Mutating an antibody Fv against a DUF7344 protein

The antibody covers a mostly helical surface on its target, a DUF7344 domain-containing protein from Natrialbaceae. The helices mix hydrophobic side chains with glutamates, and a connecting loop is strongly acidic. All structures and binding outcomes here are computed predictions, not measurements.

Target sequence: MSNVPSESSKNGSDTVDTALEALSHVHRFQLLQSLCEEDPQEAVIASVTDSVERGRDVKSVQIELYHLHLPKLEEAGFIEWEREHDQVSKGPNFDTIEKLLERLSEGRNRELLFN

Starting design: VH: EVQLLESGGGLVQPGGSLRLSCAASGFDIRKSRGMWVRQAPGKGLEWVSGISAFSFRIVYADSVKGRFTISRDNSKNTLYLQMNSLRAEDTAVYYCAYLKKDEETGYYFFIWGQGTMVTVSS VL: DIQMTQSPSTLSASVGDRVTITCRASQSVYSLLAWYQQKPGKAPKLLIYKASNLLSGVPSRFSGSGSGTEFTLTISSLQPDDFATYYCQQFGLPSTFGQGTKVEIK

Structure prediction before any mutation:
Amino acid sequence: MSNVPSESSKNGSDTVDTALEALSHVHRFQLLQSLCEEDPQEAVIASVTDSVERGRDVKSVQIELYHLHLPKLEEAGFIEWEREHDQVSKGPNFDTIEKLLERLSEGRNRELLFN
Amino acid sequence: EVQLLESGGGLVQPGGSLRLSCAASGFDIRKSRGMWVRQAPGKGLEWVSGISAFSFRIVYADSVKGRFTISRDNSKNTLYLQMNSLRAEDTAVYYCAYLKKDEETGYYFFIWGQGTMVTVSS
Amino acid sequence: DIQMTQSPSTLSASVGDRVTITCRASQSVYSLLAWYQQKPGKAPKLLIYKASNLLSGVPSRFSGSGSGTEFTLTISSLQPDDFATYYCQQFGLPSTFGQGTKVEIK
Repeated sequence: MSNVPSESSKNGSDTVDTALEALSHVHRFQLLQSLCEEDPQEAVIASVTDSVERGRDVKSVQIELYHLHLPKLEEAGFIEWEREHDQVSKGPNFDTIEKLLERLSEGRNRELLFN
Repeated sequence: EVQLLESGGGLVQPGGSLRLSCAASGFDIRKSRGMWVRQAPGKGLEWVSGISAFSFRIVYADSVKGRFTISRDNSKNTLYLQMNSLRAEDTAVYYCAYLKKDEETGYYFFIWGQGTMVTVSS
Repeated sequence: DIQMTQSPSTLSASVGDRVTITCRASQSVYSLLAWYQQKPGKAPKLLIYKASNLLSGVPSRFSGSGSGTEFTLTISSLQPDDFATYYCQQFGLPSTFGQGTKVEIK
């Protein structure tokens, strides 16, 4: 439907769009959801559960994580990445991620994020 | 004060069904990673099923796939394990466990319930 | 599924002994490994989280080490309270447990 309910603010619309994009990749979703369970964590541990389950090449997951996903999430303020110890923690904008995850877990579209 | 209380165990015939409950108090299970683990008499621990924060990831051991279903009722802060098509080898004590932060050290650990016995016998 | 293999299955030891239990994974689990102690009739008690992190209230004689595929639980000086069965768990999803190591009095 083109008639999306009025957002609480126009600035909030940009933040929600950024959060939806952040959650649109399986490894970013897993990392962000993992931070809801445990904060802080080593970055690679937060993201590897899916790779371990499927027997995927973990090295390629790590390459994407460090070169694409962590910088993207850090720039958006969803995580704080301490590089010396490879630790990620909730960033200043993480509340938007957590609220969105809560709504998706209650809503009709929780399964669609990864398709 | 954090507590987990399992219930719903009992004696059931092969092919029957039971629903186990894990009622939590003192924290919100929606935001916590949870699991069901079982232990047959005289045997080791066997992981049965796990559920991520917000229930986005639900996974089962191969031995129970298609027969067991994990679910969560946020209004009752309770996790369930629906067990269908029960077999003798499902006889075990069933534990629930949830990941919780130790406030003193900041480390996370699983808290466990006391277990509920399921016996599948003719 | 990731296979977890513990050794030994049974270990006889005396109070004061240094006890070493190993756990080997069929593929890398990074540091996603926990160690549990279980006494008869009781729920398992977590000792070590993420391979080496000792939980609050666990005696300092317990330590964990390892990463990847090989992990070790060490009890530096066995005490009477330590006679129990010990399990490793890789806690990815899906998770698996080792078959257990029973530590018995010699």

Numbering runs sequentially along each chain. Antibody residues are labelled heavy or light, and all others belong to the target. Each variant is built from and compared with the parent, the best design so far.

We begin with light S31R + G92N. Light S31 only grazes I45, and light G92 has no lasting contact. The predicted effect on binding is favorable, and this variant becomes the parent. Light R31 forms a salt bridge with E42, light N92 rests against V52, and light Y30 and heavy K101 gain hydrogen bonds to the acidic loop. Both longer side chains plausibly help by reaching unused surface.

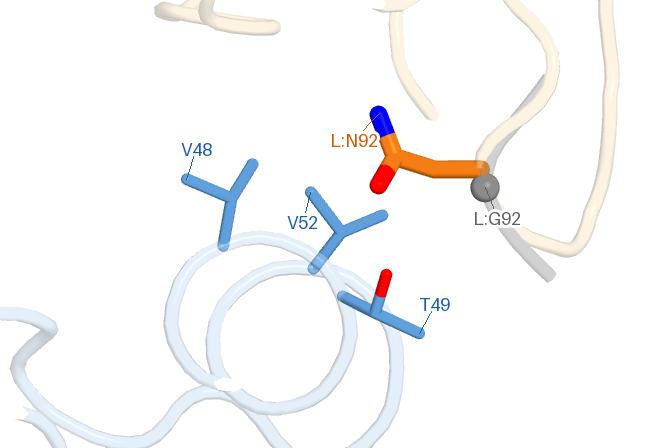
Light G92N near V48, T49 and V52, with the old residue gray, the new one orange and target residues blue. Dashes in these pictures mark polar contacts in a single prediction; the text counts only contacts that most of the models share.

In heavy R33Y + light Y49F, the original arginine pairs with E37 and the original tyrosine hydrogen-bonds to E38. As a binder, the variant is predicted to be far inferior to the parent. Heavy Y33 hardly reaches E37, light F49 loses contact, and the antibody shifts on the target. Removing polar partners from adjacent glutamates may unsettle the interface.

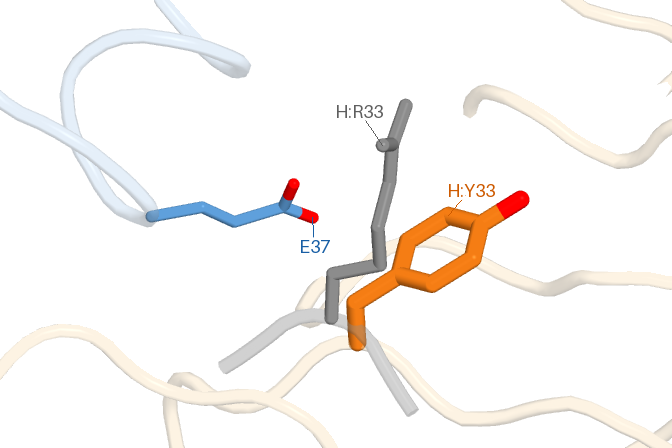
Heavy R33Y beside target E37.

Heavy F54R + light N92T replaces a ring lying against C36, L101 and E102, along with the asparagine on V52. For binding, the pair is predicted to be highly detrimental. The model finds no reliable placement, so the new contacts are unknown. A likely cause is putting a charge where the ring covers hydrophobic surface.

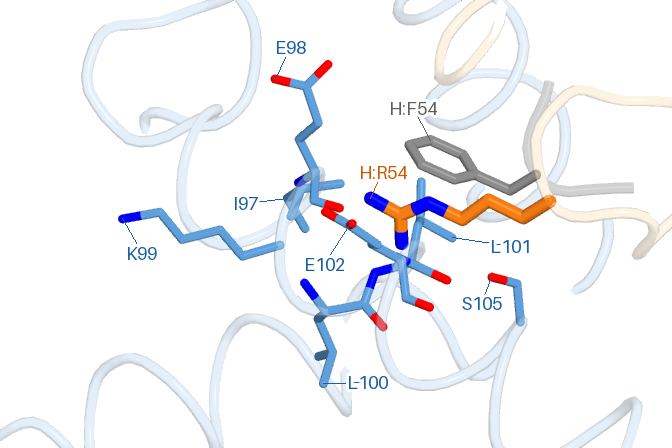
Heavy F54R overlaid on the parent's pose, near E98, L101, E102 and S105.

Heavy R57Q + light R31S changes two arginines that form salt bridges with E53 and E42, respectively. Predicted affinity turns out lower. Heavy Q57 has no stable partner, and light S31 merely brushes E42 and I45. Losing two charge pairs on an acidic surface probably matters, though their shares cannot be separated.

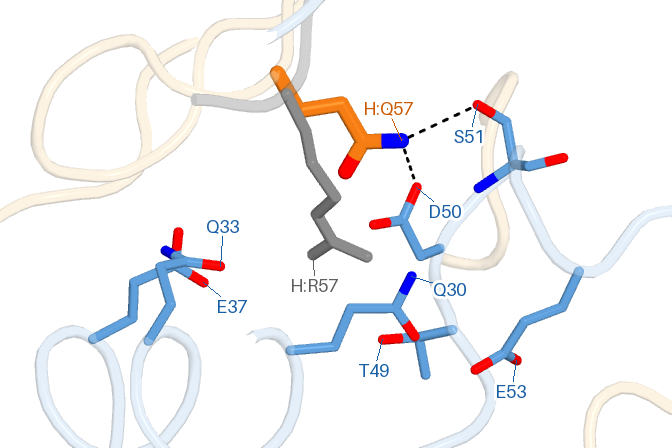
Heavy R57Q with Q33, D50 and E53.

Next is heavy K31F + light S28Y. The lysine pairs with E98, while the serine just reaches V52. Computed against the parent, binding is essentially flat, and the parent stays. Heavy F31 lies against E98 and light Y28 against V48. The added packing may offset the lost salt bridge, or neither may matter much.

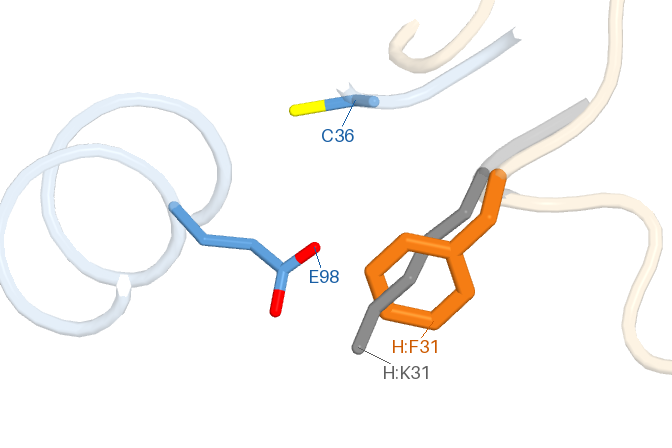
Heavy K31F with C36 and E98.

Light R31N + Y49N alters the arginine paired with E42 and the tyrosine hydrogen-bonded to E38. The predicted effect on binding is about nil, and neither mutation is kept. Both interactions disappear, as do two other hydrogen bonds to the loop. The contacts do not explain this tolerance, but it suggests that neither original side chain is indispensable.

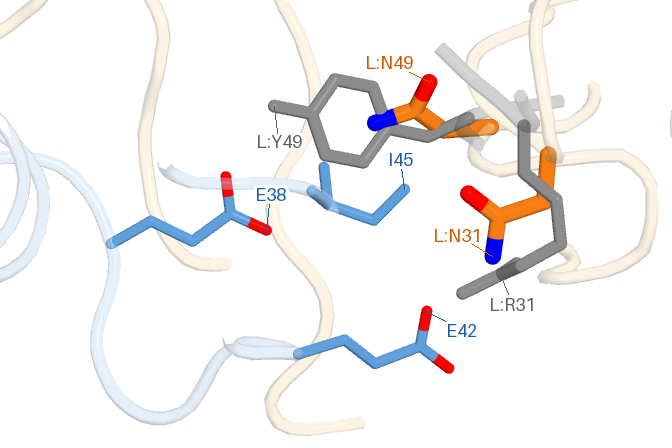
Light R31N + Y49N with E38, E42 and I45.

Heavy K31N + Y108H revisits the lysine on E98 and changes a tyrosine that touches E38 and hydrogen-bonds to the D39 backbone. The variant is expected to bind on par with the parent, which is retained. Heavy N31 hydrogen-bonds to E98, and heavy H108 to the E37 backbone while lying along the loop. These substitute contacts may roughly balance those lost.

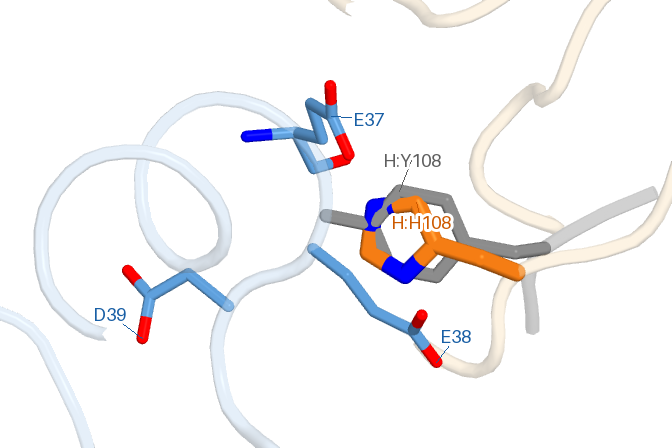
Heavy Y108H with E37, E38 and D39.

In light L32K + N92G, the outgoing leucine sits on I45 and the asparagine on V52. The pair is modelled as detrimental to binding. Light K32 keeps the I45 contact and adds a salt bridge to E38, but light G92 leaves V52, and two hydrogen bonds to the loop vanish. The extra charge pair apparently cannot cover these losses.

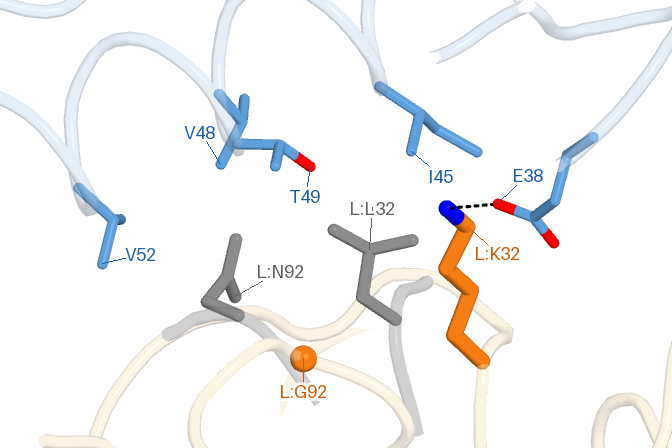
Light L32K + N92G with E38, I45 and V52.

Heavy K101G + Y108R replaces two residues that both hydrogen-bond to the D39 backbone. Computed affinity comes out much lower. Heavy G101 makes no lasting contact, and heavy R108 engages E37 and E38 instead. The heavy Y108H variant tolerates losing the same D39 bonds, so the cause may lie in glycine loosening CDR-H3 or in removing the ring at heavy 108.

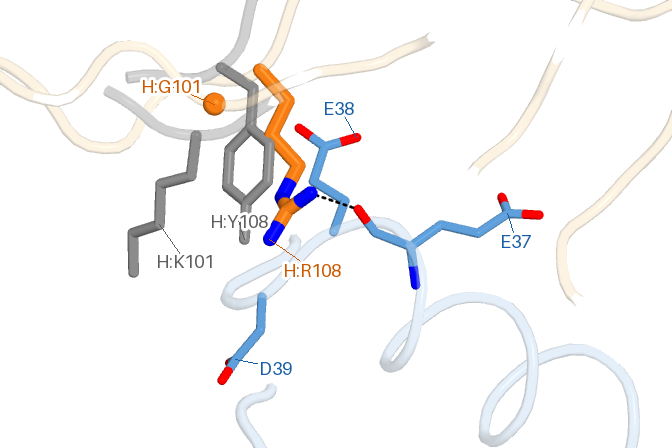
Heavy K101G + Y108R with E37, E38 and D39.

Light Y30V + P94A changes a tyrosine that hydrogen-bonds to E42 and covers V44, I45 and V48, plus a proline with no regular target contact. Against the parent, the computed outcome is positive for binding, and both mutations carry forward. Light V30 keeps I45 and V48, while light N92 gains a hydrogen bond to T49. A compact side chain may suit this hydrophobic helix face, or the alanine may let CDR-L3 settle differently.

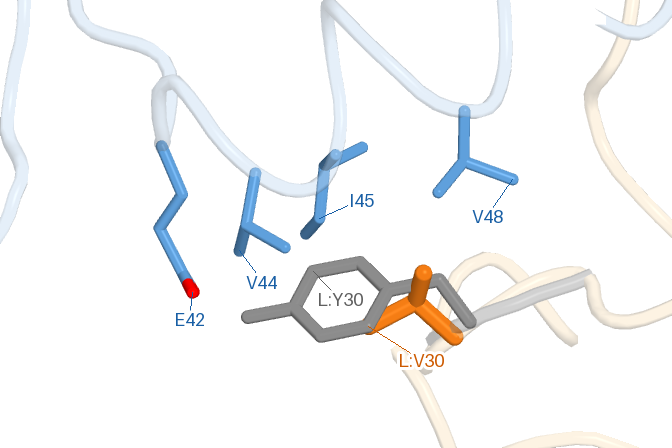
Light Y30V with E42, V44, I45 and V48.

In heavy R57Y + light R31E, the first arginine contacts E53 but sits near the like-charged R54, and the second pairs with E42. The predicted effect on binding is unfavorable. Heavy Y57 meets F29, Q33 and R54, light E31 has no partner, and light K50 loses its salt bridge to E38. Repulsion from the acidic loop and the loss of the E53 contact may both contribute.

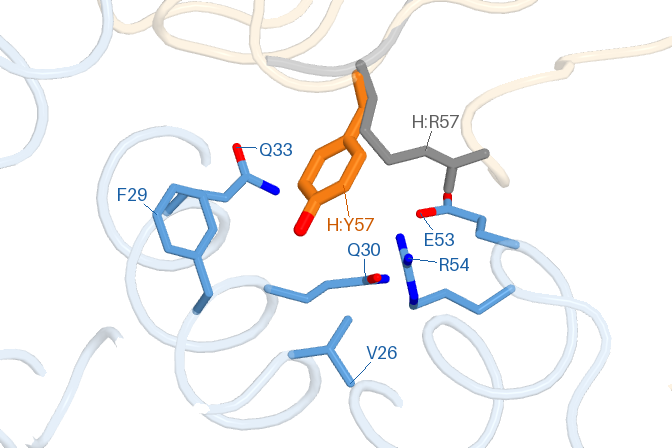
Heavy R57Y with F29, Q33, E53 and R54.

Light Y49G + N92M replaces a framework tyrosine, by now without a stable contact, and the asparagine that hydrogen-bonds to T49 and touches V52. The variant is predicted to be a better binder than the parent and takes its place. Light M92 lies across T49 and V52, while light G49 stays off the target. Methionine's flexible, nonpolar chain plausibly fits this helix, although heavy-chain contacts also rearrange and neither mutation is tested alone.

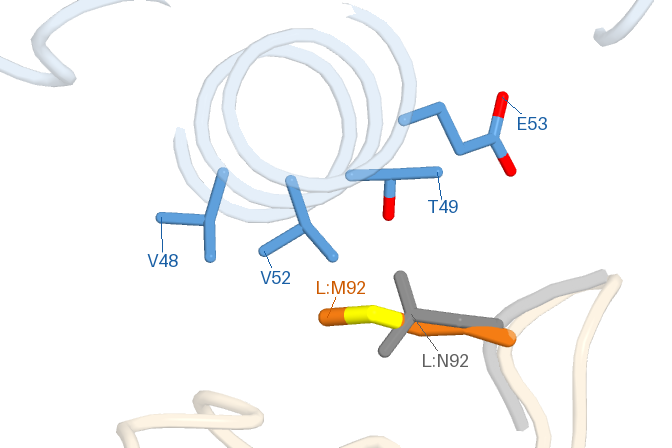
Light N92M with V48, T49, V52 and E53.

Heavy A53K + F54R changes an alanine whose backbone hydrogen-bonds to Q33 and E37, and the ring on C36, L101, E102 and S105. For binding, this is predicted to be severely detrimental. No dependable complex emerges. Both variants containing heavy F54R behave this way, which points toward a need for the phenylalanine, though the lysine could also crowd the site.

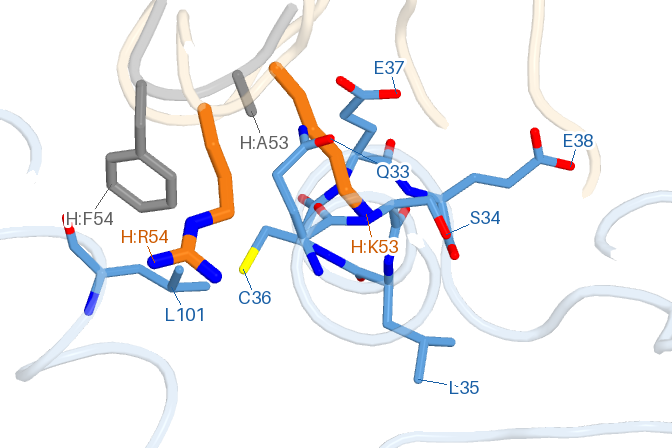
Heavy A53K + F54R overlaid on the parent's pose, near Q33, C36, E37 and L101.

Light V30Y + R31S restores two starting residues in place of the valine on I45 and V48 and the arginine paired with E42. Modelled affinity turns out lower. Light Y30 touches the same hydrophobic pair, while light S31 only skims I45. The bulkier ring, the missing salt bridge or both may outweigh new contacts elsewhere with D50 and E53.

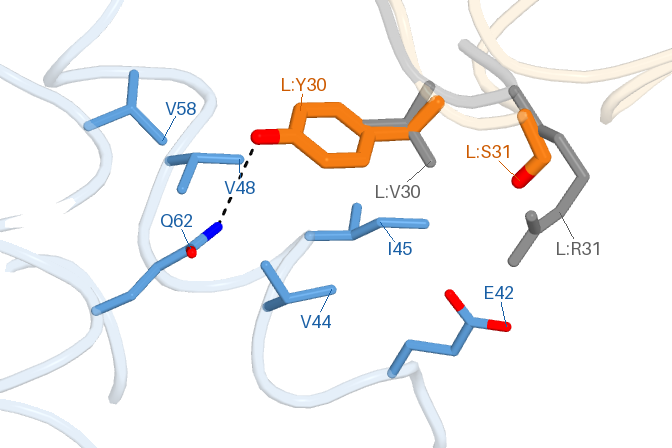
Light V30Y + R31S with E42, I45 and V48.

In heavy S55N + light L93M, the original residues scarcely reach R110 and E53, respectively. Computed binding is about level with the parent, which stays. Heavy N55 remains marginal, and light M93 settles against E53, apparently adding little.

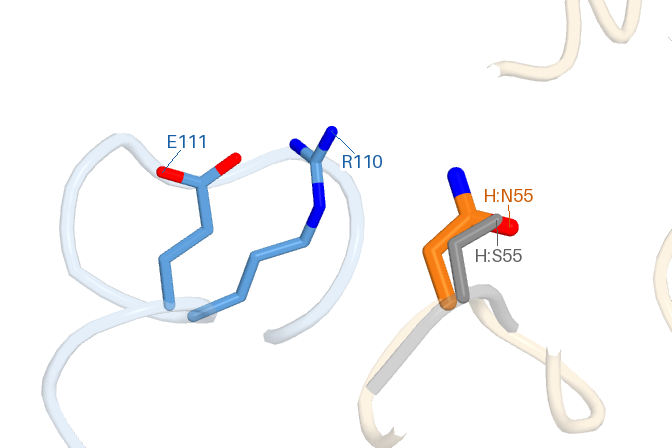
Heavy S55N with R110 and E111.

The best design overall carries light Y30V + S31R + Y49G + G92M + P94A, with the heavy chain unchanged. It is predicted to bind far better than the start, with a confidently modelled interface.

Final design: VH: EVQLLESGGGLVQPGGSLRLSCAASGFDIRKSRGMWVRQAPGKGLEWVSGISAFSFRIVYADSVKGRFTISRDNSKNTLYLQMNSLRAEDTAVYYCAYLKKDEETGYYFFIWGQGTMVTVSS VL: DIQMTQSPSTLSASVGDRVTITCRASQSVVRLLAWYQQKPGKAPKLLIGKASNLLSGVPSRFSGSGSGTEFTLTISSLQPDDFATYYCQQFMLASTFGQGTKVEIK

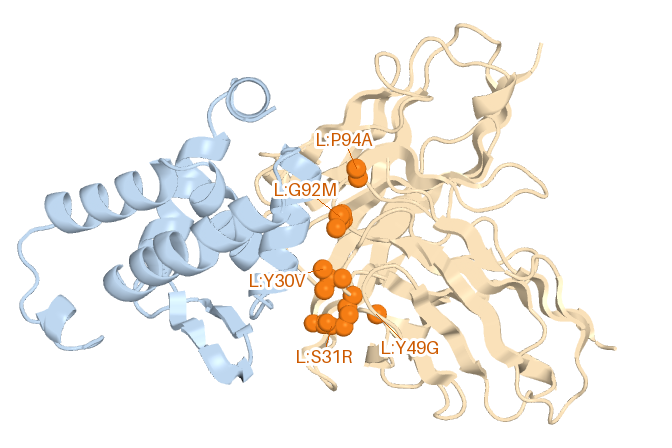
The final complex, with the target pale blue, the antibody pale orange and side chains that differ from the start as orange spheres.

The predictions favor a binder that covers two hydrophobic patches and meets the surrounding glutamates with positive charge. Aromatic heavy F54 and F56 cover the patch around F29, C36 and L101, next to the small heavy A53. Nonpolar light V30, L32 and M92 follow the helix from I45 to V52. Heavy R33 and R57 face E37 and E53, light K50 and R31 face E38 and E42, and a ring at heavy 108 lies along the acidic loop. Heavy 31 and 55 and light 28 and 93 appear tolerant, and light 49 can do without its tyrosine. With the caution that every mutation comes paired, the predictions argue against charge at heavy 54, tyrosine at heavy 33, glycine at heavy 101 or light 92, an acid at light 31, and giving up heavy R57 and light R31 together.